A tyrosine on one of the target's helices lay among the nonpolar side chains of the binding site, offering both a ring for packing and a hydroxyl for hydrogen bonding. The target was a ketosteroid isomerase-like protein from Sphingobium boeckii, and the binder was a 118-residue nanobody.

Target sequence: MPRLGFSCDQSILWRHSMRDAKAQEISDGILQMYRSRDAGFLAKMAADDFVFWDNVSVVEKTVDTIMTEFNQHVGQFESLDATPVRFEPLSDGFLLQYVVQGFVERDESAKDQHVCLIVRLKEGRIARIDEYCDSGG

Starting nanobody: EVQLVESGGGLVQAGGSLRLSCAASGSTSPSYANRWYRQAPGKQRELVASIRYSGSTNYVDSVKGRFTISRDNAENTLYLQMNSLKPEDTAVYYCWDYVGFFPGFDYWGQGTQVTVSS

The two are predicted to dock like this:
């Protein structure tokens, strides 16, 4: 059997493993925001040039704006959770698909809303979140 | 709880003008409302105007050339300048904000009444 080189190849695999572990940690933190009802994680992890964008409004938002909107709106839910569906590491971030499960007491209704995030990371920080969803109607 | 608050509505004669404003109430937090809708009695709510991050705008055909949507980022306020008003513009006007991370839970204000008399 041919002998594999261990120095360069192992260094590259180790960096990919650490990159993917960081991406997974950030993806878990995003989901935890729903369970803790607090978006402070975004402020902690945001790069200086952080942008949030979504395909429905097409407005770009700062970390302060999206965190404040999140924190202001979690209070309307009697129950709120987020369930991961798919996580895929990418060379510069990750794709995260999940379901937001929320019940709004005043409407006495439950909704399951599917979300896809494409997250770009820069030096272990979130540089951009692109949210794709159907706004329903 | 944050509420979008529309203002600037009222009664105006045909051919007149109004300027609508939309901002978040009770918070230092910005509203990023970027669309105006309207609902006339007995009709479905319809999109009137939208503005994108690029500054590009879109209008329903019936208001093109008469209405102008704009946004003041320093004041976090969305505007609708309504000129050459017609009785058919009579409706309750709503601004709309998409709340990220909560698709399907988009946010509306209570609306502001615009009444255009002939």
């Amino acid at each position: 059997m041919p002998r594999l080189g261990f120095s360069c190849d192992q260094s590259i695999l180790w960096r990919h493993s650490m990159r993917d572990a960081k991406a997974q940690e950030i993806s878990d933190g995003i989901l935890q925001m729903y369970r803790s009802r607090d978006a402070g994680f975004l402020a902690k992890m945001a790069a200086d040039d952080f942008v949030f964008w979504d395909n429905v409004s097409v407005v770009e938002k700062t970390v302060d704006t999206i965190m404040t909107e999140f924190n202001q709106h979690v209070g309307q839910f009697e129950s709120l959770d987020a369930t991961p569906v798919r996580f895929e590491p990418l060379s510069d971030g990750f794709l995260l698909q999940y379901v937001v499960q929320g019940f709004v007491e005043r409407d006495e209704s439950a909704k399951d809303q599917h979300v896809c995030l494409i997250v770009r990371l820069k030096e272990g920080r979130i540089a951009r979140i692109d949210e794709y969803c159907d706004s329903g109607g | 709880e944050v509420q979008l608050v529309e203002s600037g509505g009222g009664l105006v004669q045909a051919g007149g003008s109004l300027r609508l404003s939309c901002a978040a109430s009770g918070s230092t937090s910005p509203s990023y409302a970027n669309r105006w809708y309207r609902q006339a009695p007995g009709k479905q709510r319809e999109l009137v105007a939208s503005i994108r991050y690029s500054g590009s705008t879109n209008y329903v055909d019936s208001v093109k050339g008469r209405f102008t949507i704009s946004r003041d980022n320093a004041e976090n306020t969305l505007y609708l300048q309504m000129n050459s008003l017609k009785p058919e513009d009579t409706a309750v006007y709503y601004c709309w904000d998409y709340v990220g991370f909560f698709p399907g839970f988009d946010y509306w204000g209570q609306g502001t009444q615009v009444t255009v008399s002939s």

All structures were predicted, and each verdict on binding came from computation on those models, without measurement. Numbering runs sequentially along each chain rather than by an antibody scheme, and every change refers to the binder.

That tyrosine was target Y34. At the start, binder F101 in CDR3 lay against it in a hydrophobic pocket with target M33, L42, F52, I66 and F70. Binder F102 reached toward target H73 and F77, while CDR1 met target V59, K61, T65 and Q72.

## Variant 1

Y32I in CDR1 and Y98G in CDR3 were expected to hurt binding severely. Binder Y32 had rested on target V59, K61 and T65, while binder Y98 had covered target D54, V56 and C133 and hydrogen-bonded to E131. No reliable pose emerged. Losing both rings probably removed too much packing surface, though their roles could not be separated.

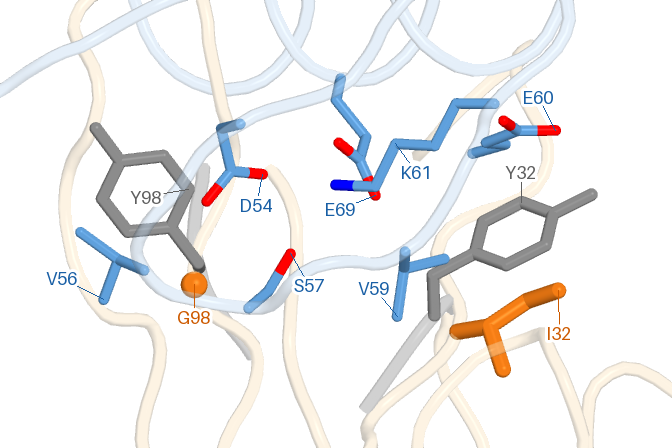
Y98G and Y32I overlaid on the earlier pose near target D54, V56, V59 and K61, with old side chains gray, new ones orange and target residues blue. Throughout, dashed lines are the polar contacts of just the one model drawn; the text counts only contacts that most of the models share.

## Variant 2

With S27F and Y32L in CDR1 and F101W in CDR3, the modelled interface deteriorated sharply. Binder S27 had hydrogen-bonded to target Q72, which phenylalanine's side chain cannot do. Leucine offered less surface than Y32, and tryptophan may have crowded the pocket that held F101. Without a dependable pose, these remained inferences.

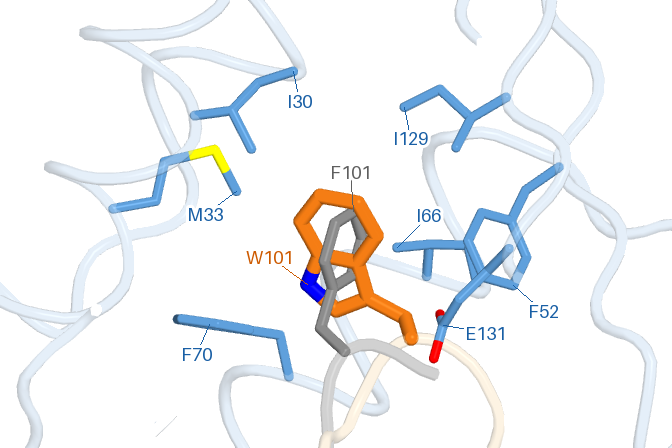
F101W among target M33, F52, I66 and F70.

## Variant 3

N34Q in CDR1, R52L in CDR2 and F105L in CDR3 improved the modelled interface and formed the new running best. Binder Q34 gave up a faint contact with target S57, while L52 packed against target V58, a plausible nonpolar match that arginine had only grazed. Binder L105 kept target F77 and added H73, but left V104, K111 and Q113. No single change could claim the gain.

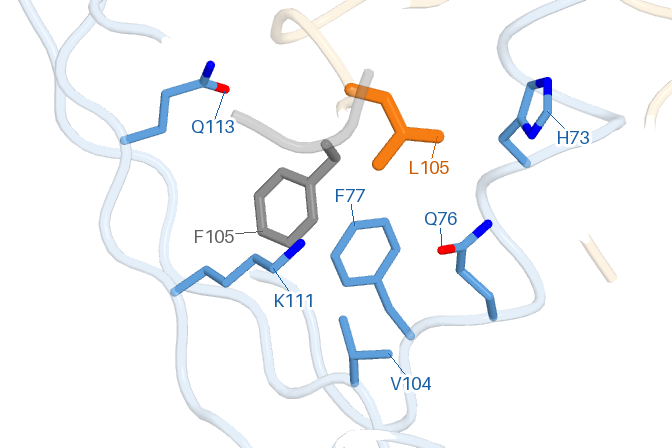
F105L near target H73, F77, K111 and Q113.

## Variant 4

Y98R and Y107L, both in CDR3, were predicted to do substantial harm. Binder Y98 had lain on target V56 and S57, and Y107 had packed and hydrogen-bonded with target H73 and Q76. The model found no convincing placement. Arginine may have suited the valine poorly, and leucine lacked a hydroxyl for the polar pair.

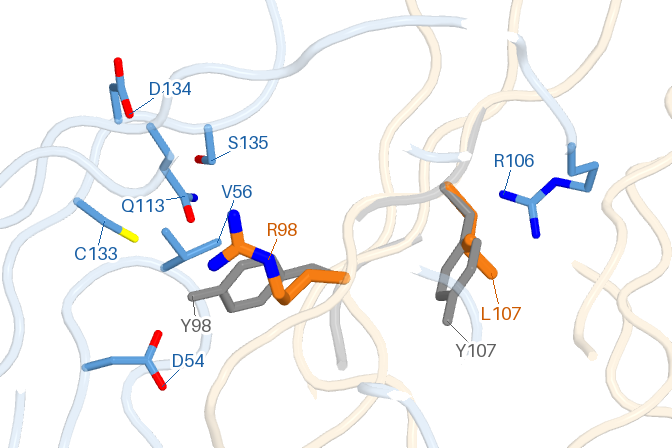
Y98R and Y107L overlaid on the earlier pose, with target D54, V56, R106 and Q113.

## Variant 5

The CDR3 changes W96Y and P103M were expected to help, and both entered the running best. Binder Y96 traded contact with target V56 for S135 and added a hydrogen bond to the G136 backbone. Binder M103 kept target Y34 but exchanged V100 and Q113 for F70, F77 and L80, greasy neighbours suited to a flexible methionine. Binder F102 also gained target L117 while losing F70.

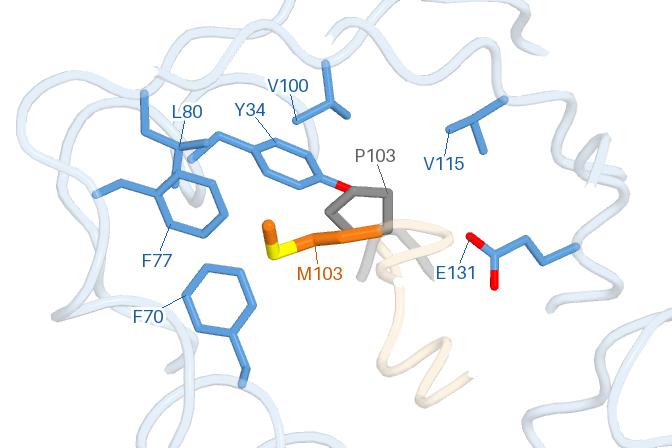
P103M among target Y34, F70, F77 and L80.

## Variant 6

S27T in CDR1 with F102Y in CDR3 brought a steep deterioration of the modelled interface. Binder S27 had only brushed target Q72 and H73. F102, however, had by now taken over the pocket of target M33, Y34, L42, F52, I66, L117 and I129. No trustworthy pose remained, perhaps because burying a hydroxyl there was costly, although the threonine was not tested alone.

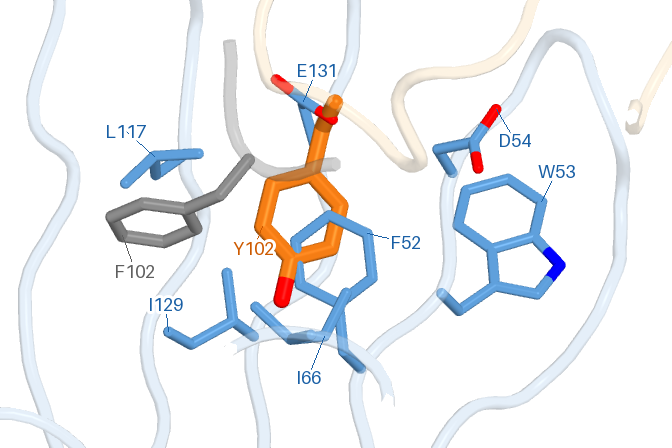
F102Y overlaid on the earlier pose near target F52, I66, L117 and I129.

## Variant 7

Y96W, M103P and L105F restored the starting CDR3 and were expected to hurt. Binder W96 regained target V56 but lost the hydrogen bond to G136. P103 kept only target Y34 of methionine's partners, and F105 lay on target F77 instead of H73. The lost bond and thinner packing may together have explained the decline.

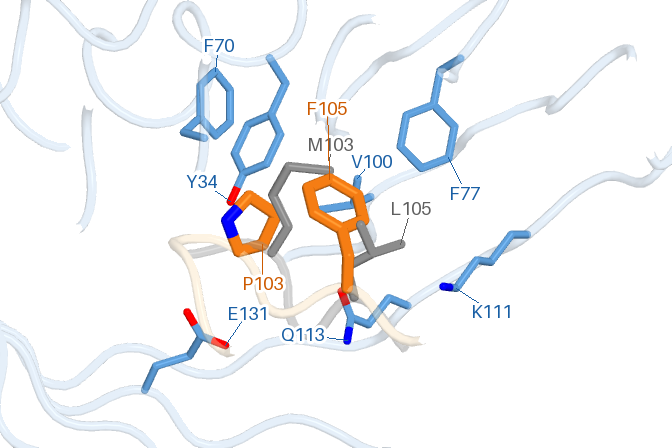
M103P and L105F near target Y34, F70 and F77.

## Variant 8

The modelled interface deteriorated greatly with G100N and M103P in CDR3, and no pose could be trusted. Binder G100 had made only glancing contact with target E131, but glycine may have allowed a turn that asparagine could not. Proline also removed the methionine that had reached target F70, F77 and L80.

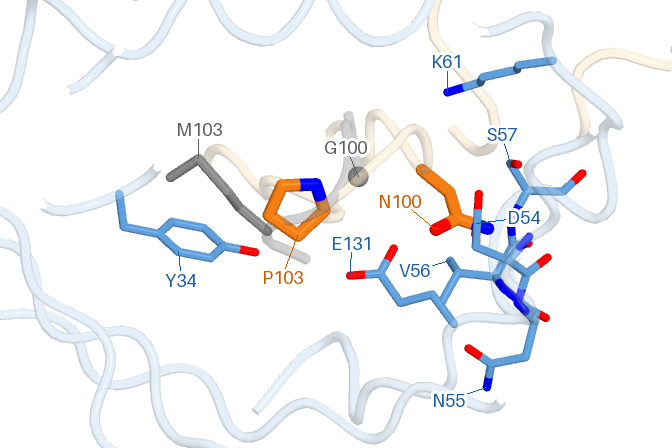
M103P and G100N overlaid on the earlier pose near target Y34, D54 and E131.

## Variant 9

L52G and Y53F in CDR2, with Y107N in CDR3, were expected to weaken binding greatly. Binder L52 had skimmed target V56, S57 and V58, Y53 had rested on target V59, and Y107 had hydrogen-bonded to target H73 and Q76. No firm pose was found. Glycine may have loosened CDR2, or asparagine may have been too short to replace tyrosine.

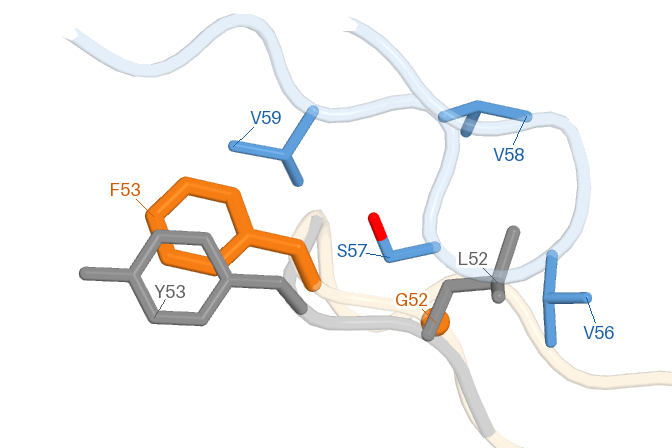
Y53F and L52G overlaid on the earlier pose beside target V56, S57, V58 and V59.

## Variant 10

For S29V in CDR1 and Y98R in CDR3, the prediction was a large loss. Valine removed the hydroxyl of binder S29, which had hydrogen-bonded to target Q72, and arginine replaced a ring lying on target V56 and S135. Both variants carrying Y98R lacked a reliable pose, casting suspicion on it, though each had a second change.

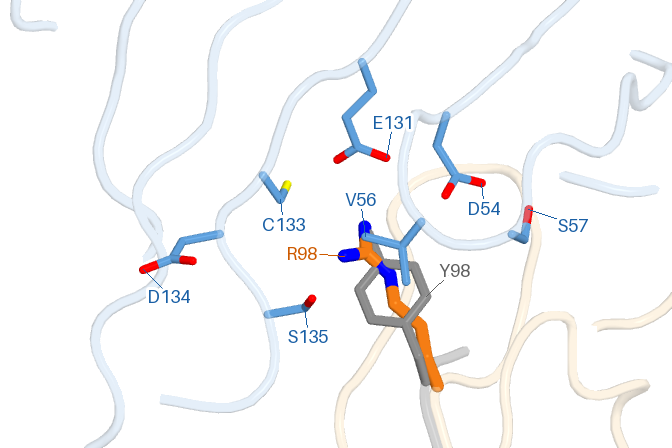
Y98R overlaid on the earlier pose near target D54, V56 and S135.

## Variant 11

T28D and Y32W in CDR1, plus D106E in CDR3, left the modelled interface far poorer, with no credible pose. Binder T28 had hydrogen-bonded to target Q72, while D106 had hardly met target K111 and G136. Binder Y32 had packed along target S57, V59 and K61 and hydrogen-bonded to E69, an arrangement the bulkier tryptophan may have been unable to copy.

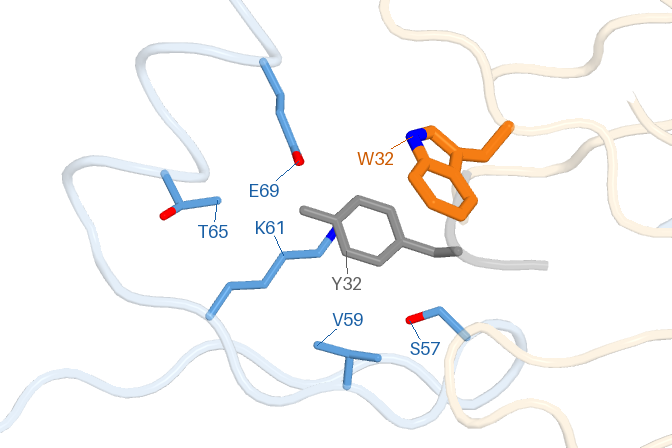
Y32W overlaid on the earlier pose near target S57, V59, K61 and E69.

## Variant 12

Y96S, M103P and L105Y in CDR3 were expected to help, giving a new running best. Binder S96 held no lasting target contact, but P103 nestled against target Y34, V100, F103, Q113 and V115. Binder Y105 left target H73 for F77 and F103 and hydrogen-bonded to the V104 backbone. Framework R45 reached the target G136 backbone. Proline had appeared in poorer variants too, so its value seemed to depend on its neighbours.

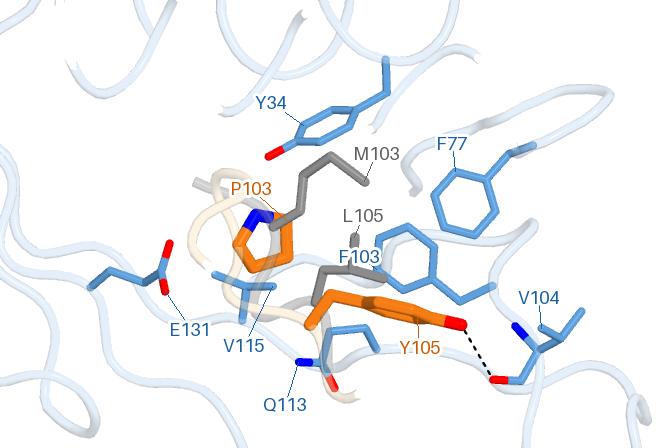
M103P and L105Y near target Y34, F77, F103 and V104.

## Variant 13

F101L and F102L in CDR3 made the modelled interface deteriorate badly. Binder F102 had occupied the pocket around target I30, M33, L42, F52, L117 and I129, with F101 beside target F70, H73 and F77. The pose shifted and the positions roughly swapped roles: L101 met target F52, F70 and L117, while L102 moved toward H73 and F77. Leucines apparently filled these spaces less well than rings.

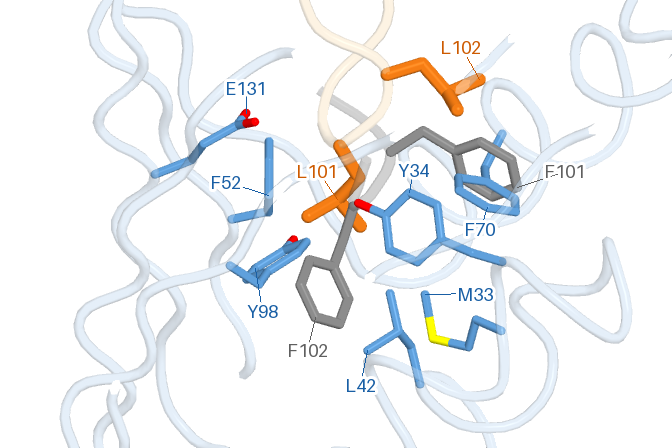
F102L and F101L near target M33, Y34, F52 and F70, with the old binder overlaid on the new pose.

## Variant 14

T28S in CDR1 with Y98A and G104Y in CDR3 was predicted to hurt heavily and gave no dependable pose. Binder T28 had hydrogen-bonded to target Q72. Alanine removed the ring of binder Y98, which had covered target V56, C133 and S135 and bonded to D54. The backbone of binder G104 had bonded to target Q113 and E131, a close approach that probably left little room for tyrosine.

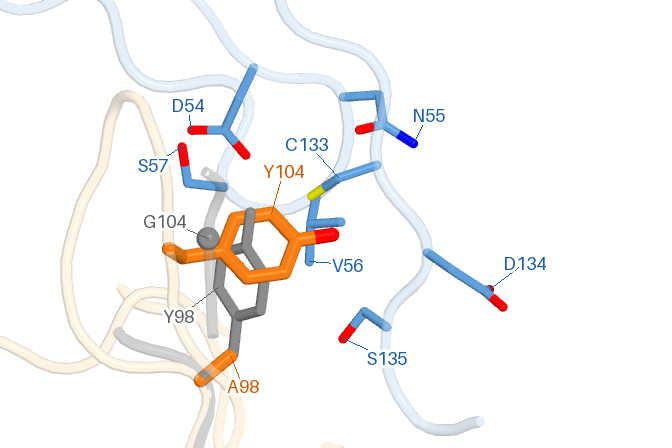
G104Y and Y98A overlaid on the earlier pose near target D54, V56, C133 and S135.

## Variant 15

The modelled interface improved with S27R in CDR1 and Y105F in CDR3, and this pair became part of the running best. Binder S27 had grazed target H73, and R27 made no persistent contact. F105 lost the bond to target V104 but spread across H73, F77, K111, D112 and Q113. The pose shifted, bringing binder F101 onto target F52, K61 and I66. This repacking may have mattered, though neither change was isolated.

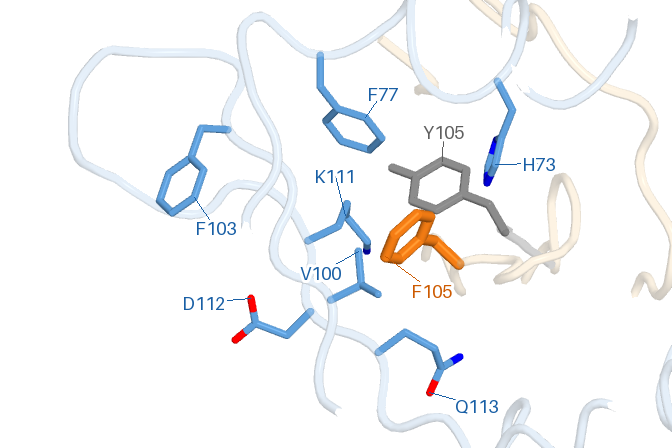
Y105F among target H73, F77, K111 and Q113.

## Variant 16

Y98F and F105V in CDR3 were expected to hurt considerably. Binder F98 kept target V56 and S135 and added C133, so its contacts showed no obvious penalty. V105 retained target H73 and F77 but lost K111, D112 and Q113, and binder Y107 also left K111. Valine's short reach was a plausible cause, although the missing hydroxyl could have contributed.

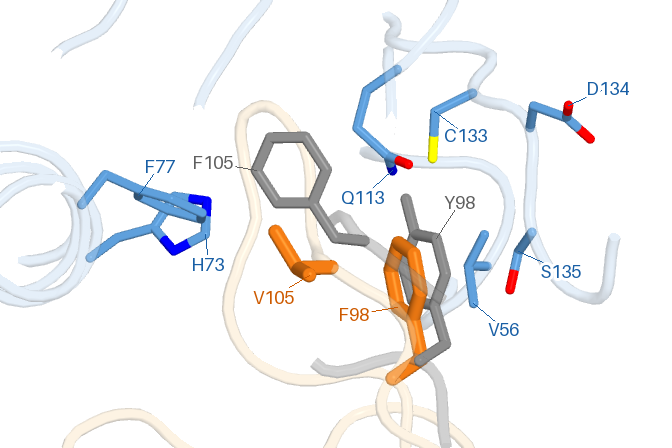
F105V and Y98F near target V56, H73, F77 and S135.

## Variant 17

With R35N near the end of CDR1 and P103I in CDR3, the modelled interface deteriorated drastically, leaving no reliable pose. Binder R35 had packed and hydrogen-bonded with target S135, perhaps beyond asparagine's reach. P103 had fitted against target Y34, V100, Q113 and V115, with a backbone bond to H73. Branched isoleucine may have disturbed that turn.

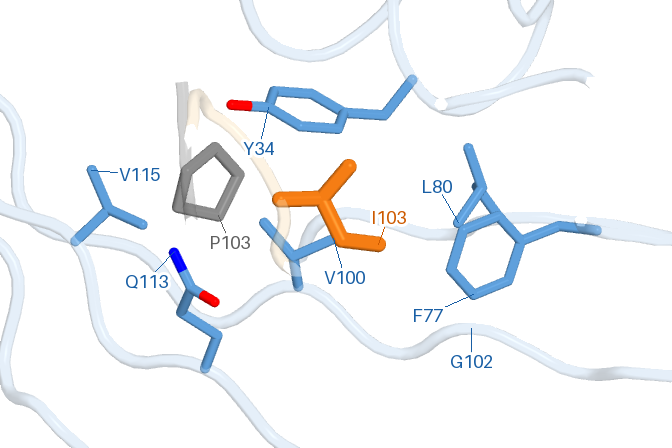
P103I overlaid on no other change, near target Y34, V100, Q113 and V115.

## The overall best

Variant 15 was the best design, with a confidently modelled interface predicted to be far better than the start. It carried S27R, N34Q, R52L and W96S, while positions 103 and 105 had returned to their original residues.

Final nanobody: EVQLVESGGGLVQAGGSLRLSCAASGRTSPSYAQRWYRQAPGKQRELVASILYSGSTNYVDSVKGRFTISRDNAENTLYLQMNSLKPEDTAVYYCSDYVGFFPGFDYWGQGTQVTVSS

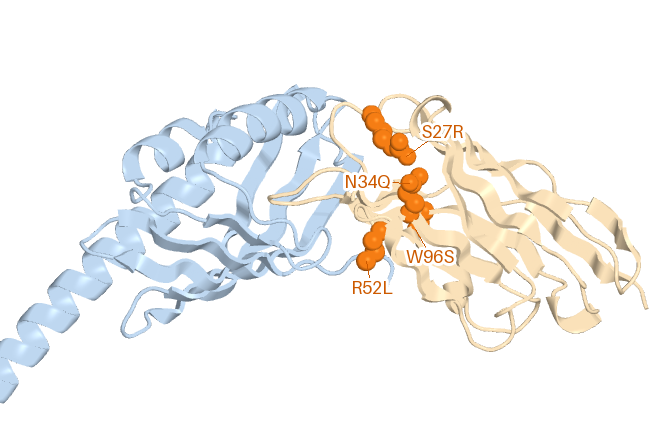
The whole final complex, with the target pale blue, the binder pale orange and side chains that differ from the start as orange spheres.

## What the predictions favored

The predictions favored a CDR3 with phenylalanines at 101 and 102, the latter filling the hydrophobic pocket and bonding through its backbone to target Y34 and E131. Proline at 103 and glycine at 104 lay close against the target's strands, although methionine at 103 had suited an earlier design. At 105, a phenylalanine spanning target F77 and K111 to Q113 served the best design.

Around this core, the models favored tyrosines at binder 32, 98 and 107, facing target E69, V56 and Q76 respectively, and arginine at 35 reaching target S135. They argued against shrinking the central rings, adding bulk or a hydroxyl in the pocket, replacing the glycines at 100 and 104, or putting arginine or a tiny residue at 98. Because the changes always came in groups, these preferences remained inferences about combinations.